# Mutating a nanobody against a four helix bundle protein

The target was a four helix bundle protein from a Halobacteriovoraceae bacterium.

Target sequence: MSKKFRTLDLSIEQYQAIKKLKLKGEIRSQIERAALSVCLNLQEGNAKLTQKERRRFFNIAYASQCEVQLVLKLENIADLEELANSVGGHCYRLQHRTQGH

Starting nanobody, numbered sequentially like the target: QVQLVESGGGLVQAGDSLRLSCAASGLTLSDGVAGWFRQAPGREREFVASIFGNGGTLYGTDSVKGRFAISRDNAKNTMYLQMNSLKPEDTAVYYCAAFLYRSGKGFQDYWGQGTQVTVSS

Folding the sequences together gives this model.
């Protein structure tokens, strides 16, 4: 029920949307790899027991998400921008816990 | 107070090599994506290469990939573009750029002022 990992769900939606793009060559390979990496590292981080281990994987997910967003920017793919910004904001917060905790 | 400063440009002959540097302050290059773009007179700015926080790289064309290599020195917060086998077509102003999230601002881009590379035949 409320154990759903919304950031993972959004990242899967992003990955599926990226696979439908008509990109070719190395650009396609890079953005698909990066988008899958976001999903896999979010899942791995969520399964870890310590915050140090969790943060390590969330850092990788964040870096991969920045790759995705650069490629979307380079290819002028505006219709995925809102979804990508949502995934990116969640990844950023996951690796950058707000102070005061 | 983010600052990206390119250096290493100049006039060279076709076939020569150059190494461009981009020193960053006010942000950490490995926290996001850093890259090189170039703009020749009368043409639109084009993507040359990028390096990601995890060290992965992306190149704009096959010609660039075979001749250019991007790298980053995290200790110096500096990225580099090694340009080999230069051609007159590589003549442009080269800009370094960084792309990363900033709290409250989302995904942001920052740009240097550029360094001129001129390749004569």
């Amino acid at each position: 029920m409320s154990k759903k990992f919304r950031t993972l769900d959004l990242s899967i939606e992003q990955y599926q949307a990226i696979k439908k793009l008509k990109l070719k060559g190395e650009i396609r390979s890079q953005i698909e790899r990066a988008a899958l990496s976001v999903c896999l590292n979010l899942q791995e981080g969520n399964a870890k027991l310590t915050q140090k281990e969790r943060r390590r994987f969330f850092n990788i997910a964040y870096a991969s998400q920045c790759e995705v967003q650069l490629v979307l920017k380079l290819e002028n793919i505006a219709d995925l921008e809102e979804l990508a910004n949502s995934v990116g904001g969640h990844c950023y917060r996951l690796q950058h816990r707000t102070q005061g905790h | 107070q983010v600052q990206l400063v390119e250096s290493g440009g100049g006039l060279v002959q076709a076939g020569d090599s150059l190494r461009l540097s981009c020193a960053a302050s006010g942000l950490t290059l490995s926290d996001g994506v850093a890259g090189w773009f170039r703009q020749a007179p009368g043409r639109e700015r084009e993507f040359v290469a990028s390096i990601f926080g995890n060290g992965g790289t992306l190149y704009g064309t096959d010609s660039v990939k075979g001749r250019f290599a991007i790298s980053r020195d995290n200790a110096k917060n500096t990225m580099y573009l090694q340009m080999n086998s230069l051609k007159p077509e590589d003549t442009a102003v080269y800009y370094c750029a960084a792309f990363l999230y900033r709290s409250g601002k989302g995904f942001q881009d920052y740009w240097g002022q550029g360094t001129q590379v001129t390749v004569s035949s």

All structures and effects on binding described here were computed, and none was measured.

Round 1. In the nanobody's CDR3 loop, phenylalanine 107, which lay against target Cys66 and Gln69, was mutated to isoleucine. Predicted binding was greatly reduced, and the starting design remained the incumbent, the best design so far. No reliable bound arrangement emerged. Isoleucine is also hydrophobic, but its branched side chain probably could not replace a broad, flat ring.

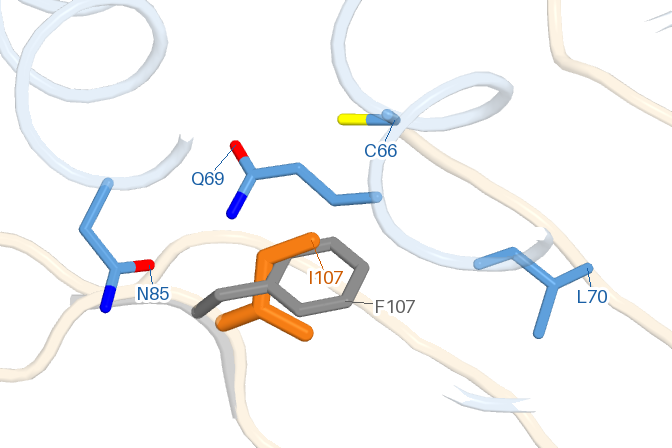
Phenylalanine 107 (gray) to isoleucine (orange), with target Cys66, Gln69, Leu70 and Asn85 in blue. These views use one predicted model apiece and draw its polar contacts as dashes; the text follows the consensus of the predictions, so the two can differ.

Round 2. The same phenylalanine 107 was changed to leucine, and the design ranked far lower than the incumbent. Leucine reached Gln69 but not Cys66. Among other shifts, binder Tyr101 also left Cys66, and binder Ser103 lost its backbone hydrogen bond to target Tyr92. The ring may have supported the surrounding loop as well as covering the target.

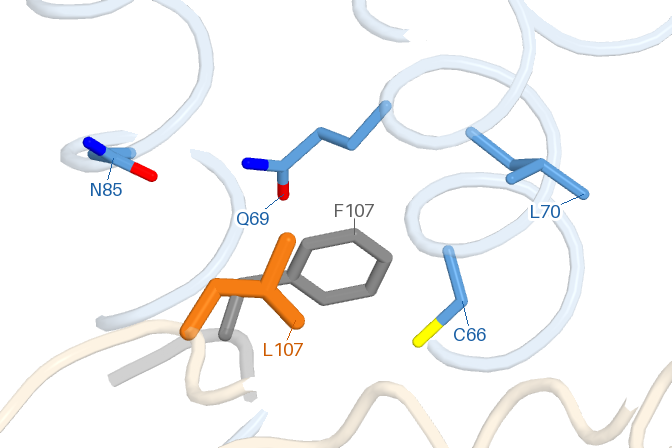
Phenylalanine 107 to leucine, beside target Cys66, Gln69, Leu70 and Asn85.

Round 3. Arginine 102 in CDR3, which only grazed target Tyr92, was mutated to tyrosine. Predicted binding was reduced. The tyrosine found no lasting partner, and although some contacts appeared elsewhere, binder Val33 lost target Leu70, binder Leu58 lost target Ile27, and the Ser103 hydrogen bond disappeared. The cost was probably indirect, through the shape of the loop.

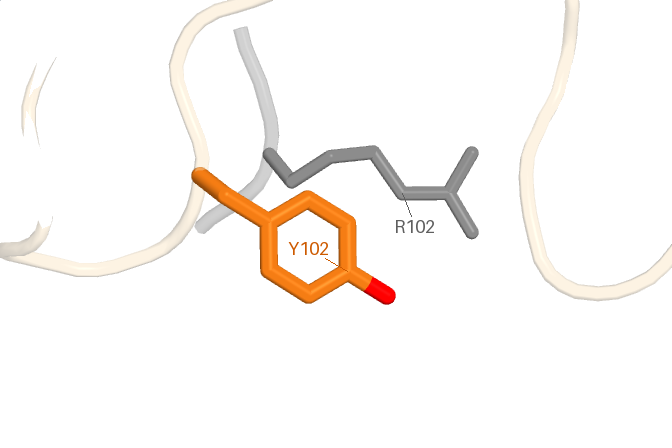
Arginine 102 to tyrosine, with no target residue close enough to be drawn.

Round 4. Valine 33 in CDR1, resting on target Cys66 and Leu70, was mutated to proline. The variant ranked lower. Proline kept both contacts, but nearby binder Asp31 lost its backbone hydrogen bond to target Tyr62, and Tyr101 shifted off Cys66. Proline restricts the backbone, so it may have distorted CDR1 even though its side chain fitted.

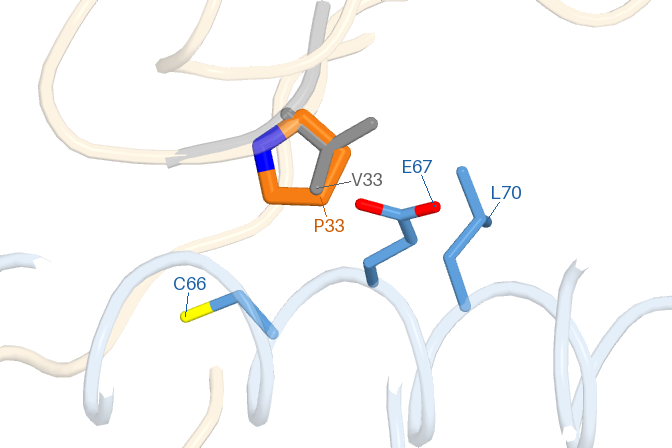
Valine 33 to proline, near target Cys66, Glu67 and Leu70.

Round 5. The mutation was phenylalanine 99 to lysine, at a CDR3 position that touched target Leu70 and Lys73. Predicted binding was sharply reduced, and the nanobody could not be placed with confidence. The change likely removed hydrophobic cover from Leu70 while bringing a positive charge close to that of Lys73.

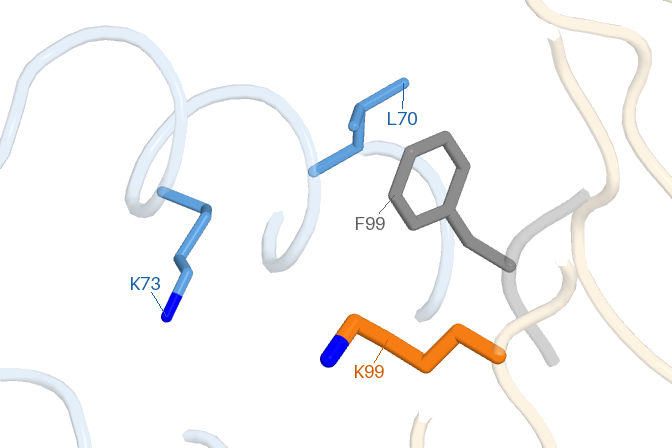
Phenylalanine 99 to lysine, facing target Leu70 and Lys73.

Round 6. Phenylalanine 107, the ring against target Cys66 and Gln69, was mutated to valine. This design ranked far lower, and its position on the target was uncertain. Valine is smaller than isoleucine or leucine and presumably filled even less of the space the ring had occupied.

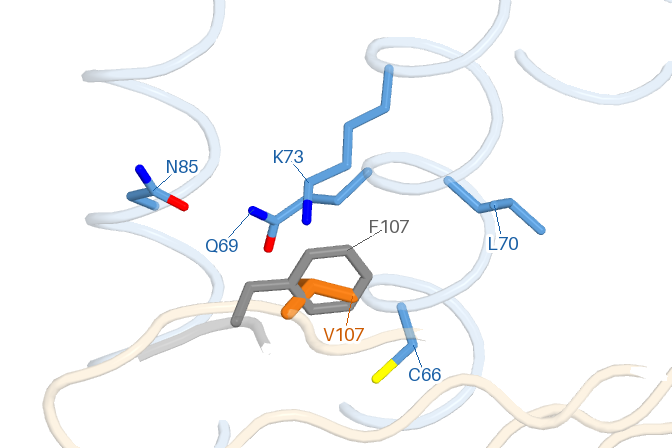
Phenylalanine 107 to valine, with target Cys66, Gln69, Leu70, Lys73 and Asn85.

Round 7. In CDR2, asparagine 54, which formed a hydrogen bond with target Glu67, was changed to lysine. Predicted binding was essentially unchanged, and the incumbent stayed. The lysine made no salt bridge with Glu67, instead hydrogen bonding to target Asn59 and lying along Ile60. The new contacts apparently made up for the lost one.

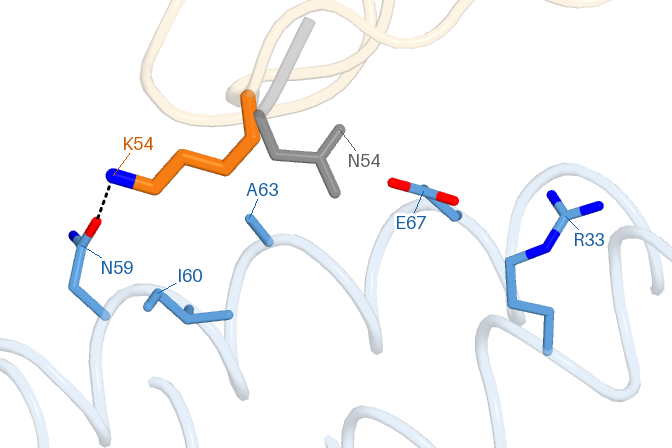
Asparagine 54 to lysine, among target Arg33, Asn59, Ile60, Ala63 and Glu67.

Round 8. Valine 33, the CDR1 contact with target Cys66 and Leu70, was mutated to phenylalanine. The result ranked far lower and gave no dependable model of the complex. The ring was probably too bulky for the space. Together with the proline result, this suggested a need for a compact side chain on an undisturbed backbone.

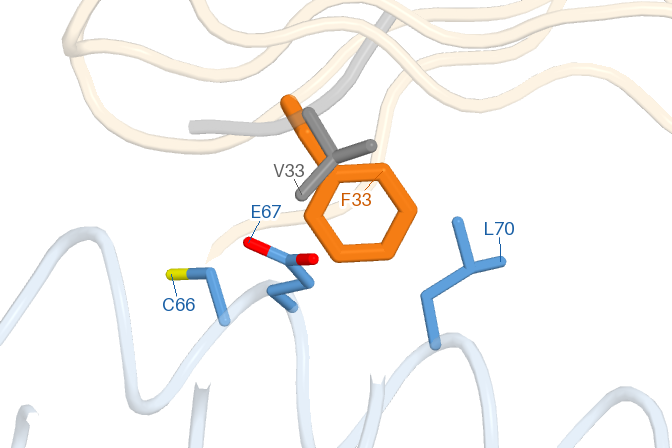
Valine 33 to phenylalanine, near target Cys66, Glu67 and Leu70.

Round 9. Phenylalanine 52 in CDR2, which leaned on target Glu67, was mutated to asparagine. Predicted binding was improved, and this design became the incumbent. Asn52 formed a hydrogen bond with Glu67, while Tyr101 exchanged Cys66 for target Gly89 and Ser103 eased away from Tyr92. An amide can donate a hydrogen bond to a carboxylate, which probably suited this spot better than a nonpolar ring.

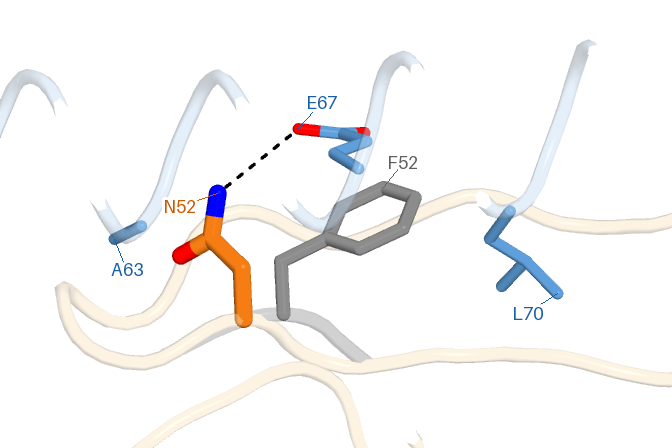
Phenylalanine 52 to asparagine, beside target Ala63, Glu67 and Leu70.

Round 10. Glycine 32 in CDR1, in faint contact with target Tyr62 and Cys66, was mutated to valine. The design ranked far lower than the new incumbent. Valine made no stable contact of its own, the backbone hydrogen bonds from Asp31 and Ser103 were lost, and binder Phe107 moved from Lys73 to Leu70. The loop may have needed glycine's small size or its backbone freedom.

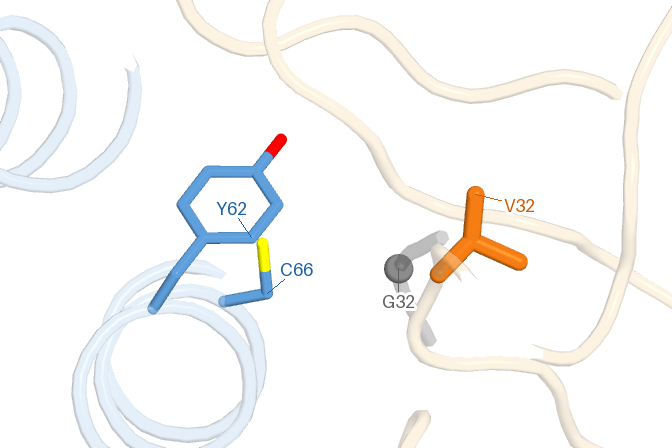
Glycine 32 to valine, next to target Tyr62 and Cys66.

Round 11. Phenylalanine 107, which in this incumbent touched target Lys73 as well as Cys66 and Gln69, was changed to aspartate. Predicted binding was greatly reduced, with no well-defined complex. Any attraction to Lys73 was presumably outweighed by losing the ring and placing a charge in a closely packed site.

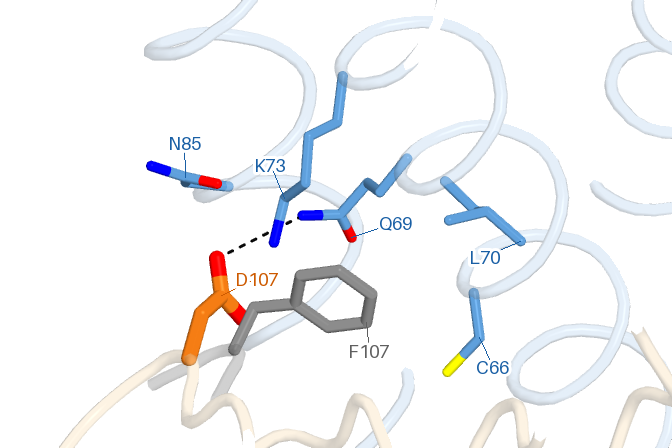
Phenylalanine 107 to aspartate, with target Cys66, Gln69, Leu70, Lys73 and Asn85.

Round 12. Aspartate 109 in CDR3, which had no consistent contact with the target, was mutated to glutamate. The variant ranked higher and took over as incumbent, carrying Asn52 with it. Glu109 formed a salt bridge with target Lys73. The charge was the same as before, so the extra methylene group most likely supplied the reach that aspartate lacked.

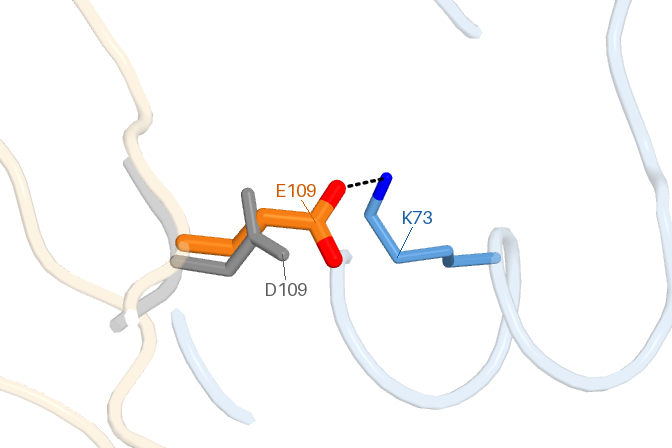
Aspartate 109 to glutamate, opposite target Lys73.

Round 13. The mutation was phenylalanine 107 to histidine, replacing the ring that lay on target Cys66 and Gln69. Predicted binding was much reduced, and the nanobody had no clear placement. Histidine is flat and aromatic but smaller and more polar, which suggested that a ring alone was not enough.

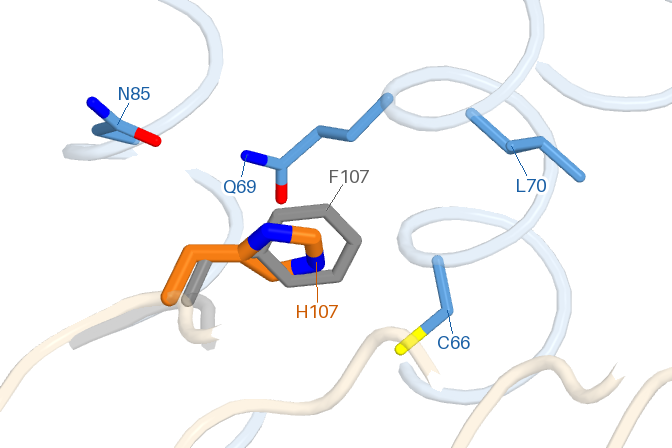
Phenylalanine 107 to histidine, beside target Cys66, Gln69, Leu70 and Asn85.

Round 14. Phenylalanine 107 to isoleucine, at the same contact with Cys66 and Gln69, was tried again, now alongside Asn52 and Glu109. It ranked far lower than the incumbent and again gave no reliable bound arrangement. The added hydrogen bond and salt bridge evidently could not compensate for the missing ring.

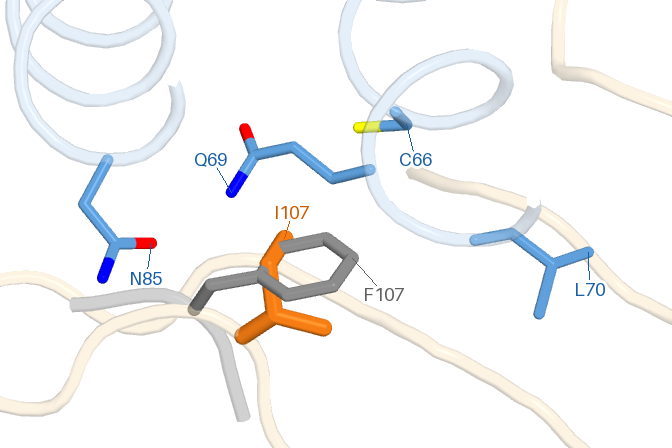
Phenylalanine 107 to isoleucine, with target Cys66, Gln69, Leu70 and Asn85.

Round 15. Glutamate 109, the salt bridge partner of target Lys73, was mutated to tryptophan. Predicted binding was reduced. Tryptophan settled on target Leu70 and the salt bridge was gone. Binder Phe99 left Leu70 and Lys73 for Gln69, and Tyr101 lost its hydrogen bond to Gln69. The large ring seemed to have displaced useful contacts in making its own.

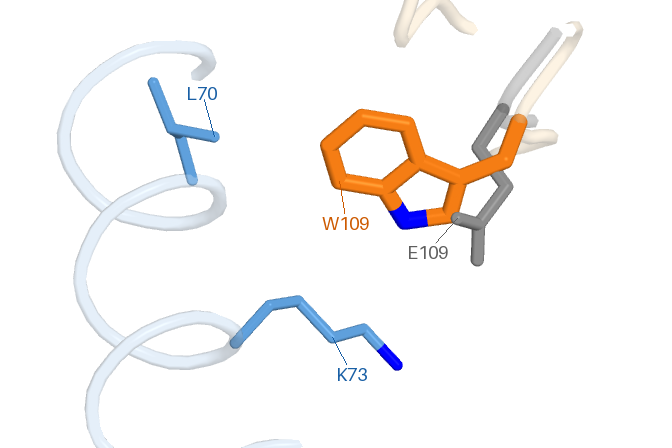
Glutamate 109 to tryptophan, near target Leu70 and Lys73.

Round 16. Tyrosine 101 in CDR3 was mutated to arginine. The tyrosine had nestled among target Tyr62, Gln69, Gly88, Gly89 and Tyr92, with hydrogen bonds to Gln69, to the backbone of Asn85 and, through its own backbone, to Tyr62. The design ranked far lower. Arginine kept the Asn85 bond and the contacts with the glycines and Tyr92, but lost Tyr62 and Gln69. A rigid ring with a hydroxyl tip probably spanned this site as a flexible chain could not.

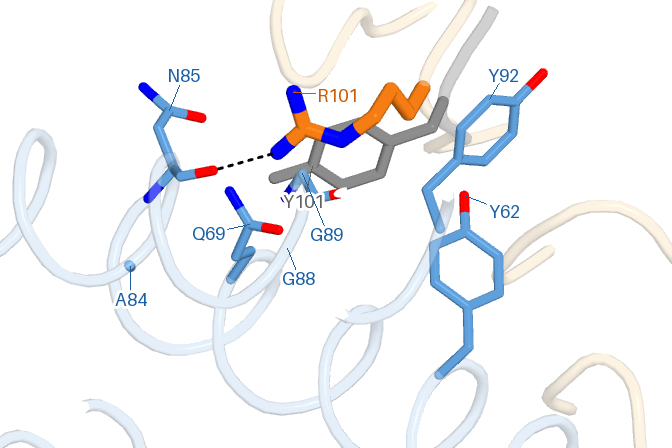
Tyrosine 101 to arginine, among target Tyr62, Gln69, Asn85, Gly88, Gly89 and Tyr92.

Round 17. Phenylalanine 107, still against target Cys66 and Gln69, was changed to methionine. Predicted binding was greatly reduced. Methionine kept both contacts, and elsewhere only the contact between binder Asn54 and target Ala63 was lost, so the contacts did not explain the size of the drop. A need for a large, rigid, nonpolar ring would fit every replacement tried here.

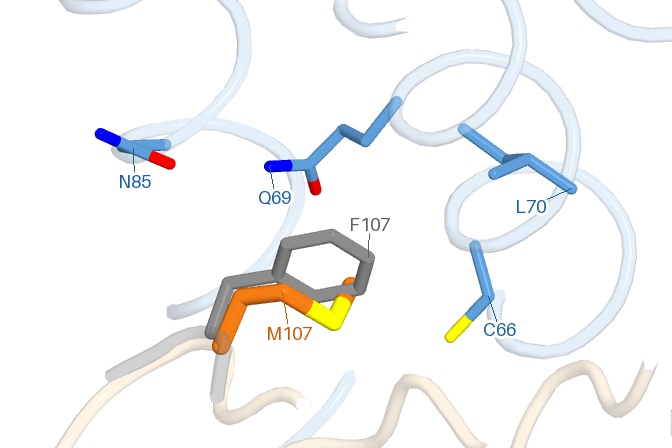
Phenylalanine 107 to methionine, beside target Cys66, Gln69, Leu70 and Asn85.

Round 18. Leucine 58 in CDR2, which touched target Gln30, was mutated to methionine. This variant ranked higher and became the incumbent. Met58 kept Gln30 and also reached target Glu67 and Val71, while Asn52 fitted more closely against Glu67 and Asn54 left Ala63. The longer, unbranched side chain probably bridged a gap between helices that leucine could not.

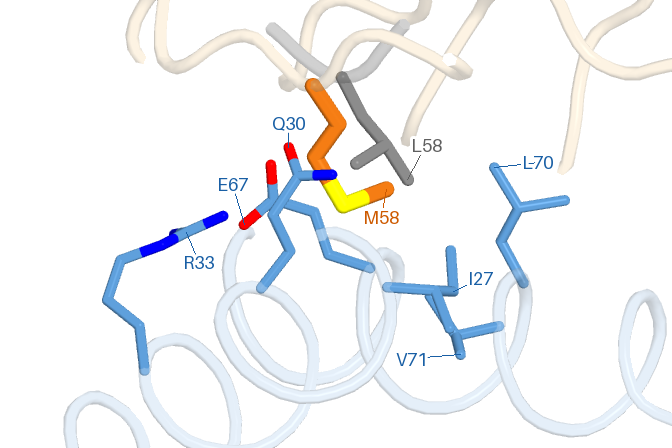
Leucine 58 to methionine, among target Ile27, Gln30, Arg33, Glu67, Leu70 and Val71.

Round 19. Serine 103 in CDR3, by then only brushing target Tyr92, was mutated to glycine. Predicted binding was about the same, and the incumbent was retained. Glycine had no persistent contact with the target, which suggested that the serine side chain had been contributing little.

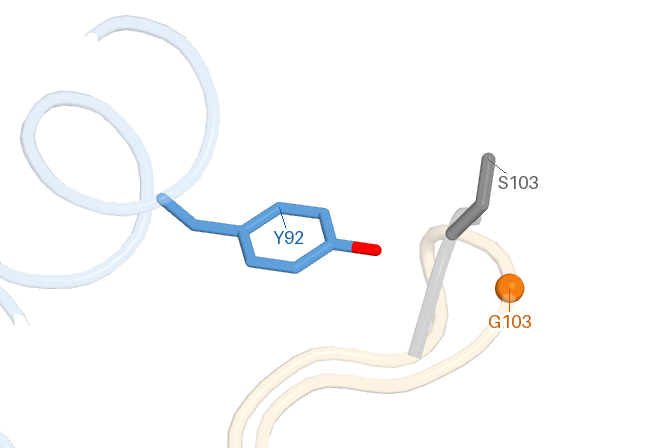
Serine 103 to glycine, near target Tyr92.

The best design was that of round 18, combining phenylalanine 52 to asparagine, aspartate 109 to glutamate and leucine 58 to methionine. It ranked far higher than the starting nanobody, and its interface was predicted with confidence.

Final nanobody sequence: QVQLVESGGGLVQAGDSLRLSCAASGLTLSDGVAGWFRQAPGREREFVASINGNGGTMYGTDSVKGRFAISRDNAKNTMYLQMNSLKPEDTAVYYCAAFLYRSGKGFQEYWGQGTQVTVSS

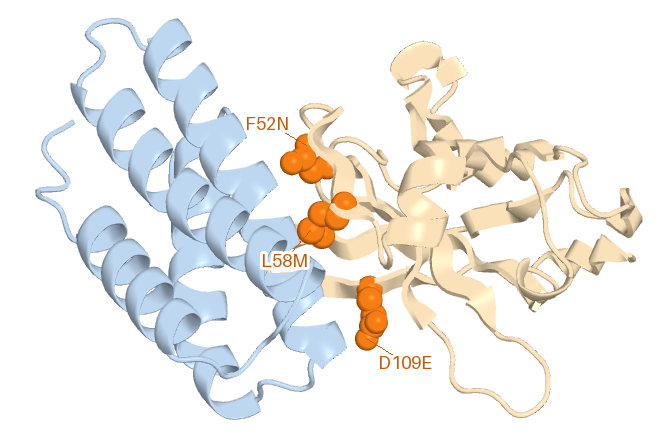
The whole final complex, with the target in pale blue, the nanobody in pale orange and the side chains that differ from the start as orange spheres.

Against this target, the predictions favored an aromatic core in the binder's CDR3: Phe99 on target Leu70 and Lys73, Phe107 on Cys66, Gln69 and Lys73, and Tyr101 reaching from Tyr62 and Gln69 across to Asn85, Gly88, Gly89 and Tyr92. In CDR1 they favored glycine at 32 and a compact valine at 33, beside the backbone hydrogen bond from Asp31 to target Tyr62. Framework residues also contributed contacts, with Phe37 and Phe47 on target Leu74 and Lys65 paired with target Glu26, though these were never varied.

Around that core, the predictions favored side chains matched to their partners in chemistry and length: an amide at 52 for target Glu67, a long, flexible, nonpolar residue at 58 for Gln30, Glu67 and Val71, and an acid at 109 long enough to reach Lys73. Lysine at 54 and glycine at 103 were tolerated without gain. The changes to avoid, by these predictions, were replacing the core aromatics, even with other hydrophobic residues at 107, adding bulk at 32 or 33, putting proline at 33, and introducing large rings at 102 or 109.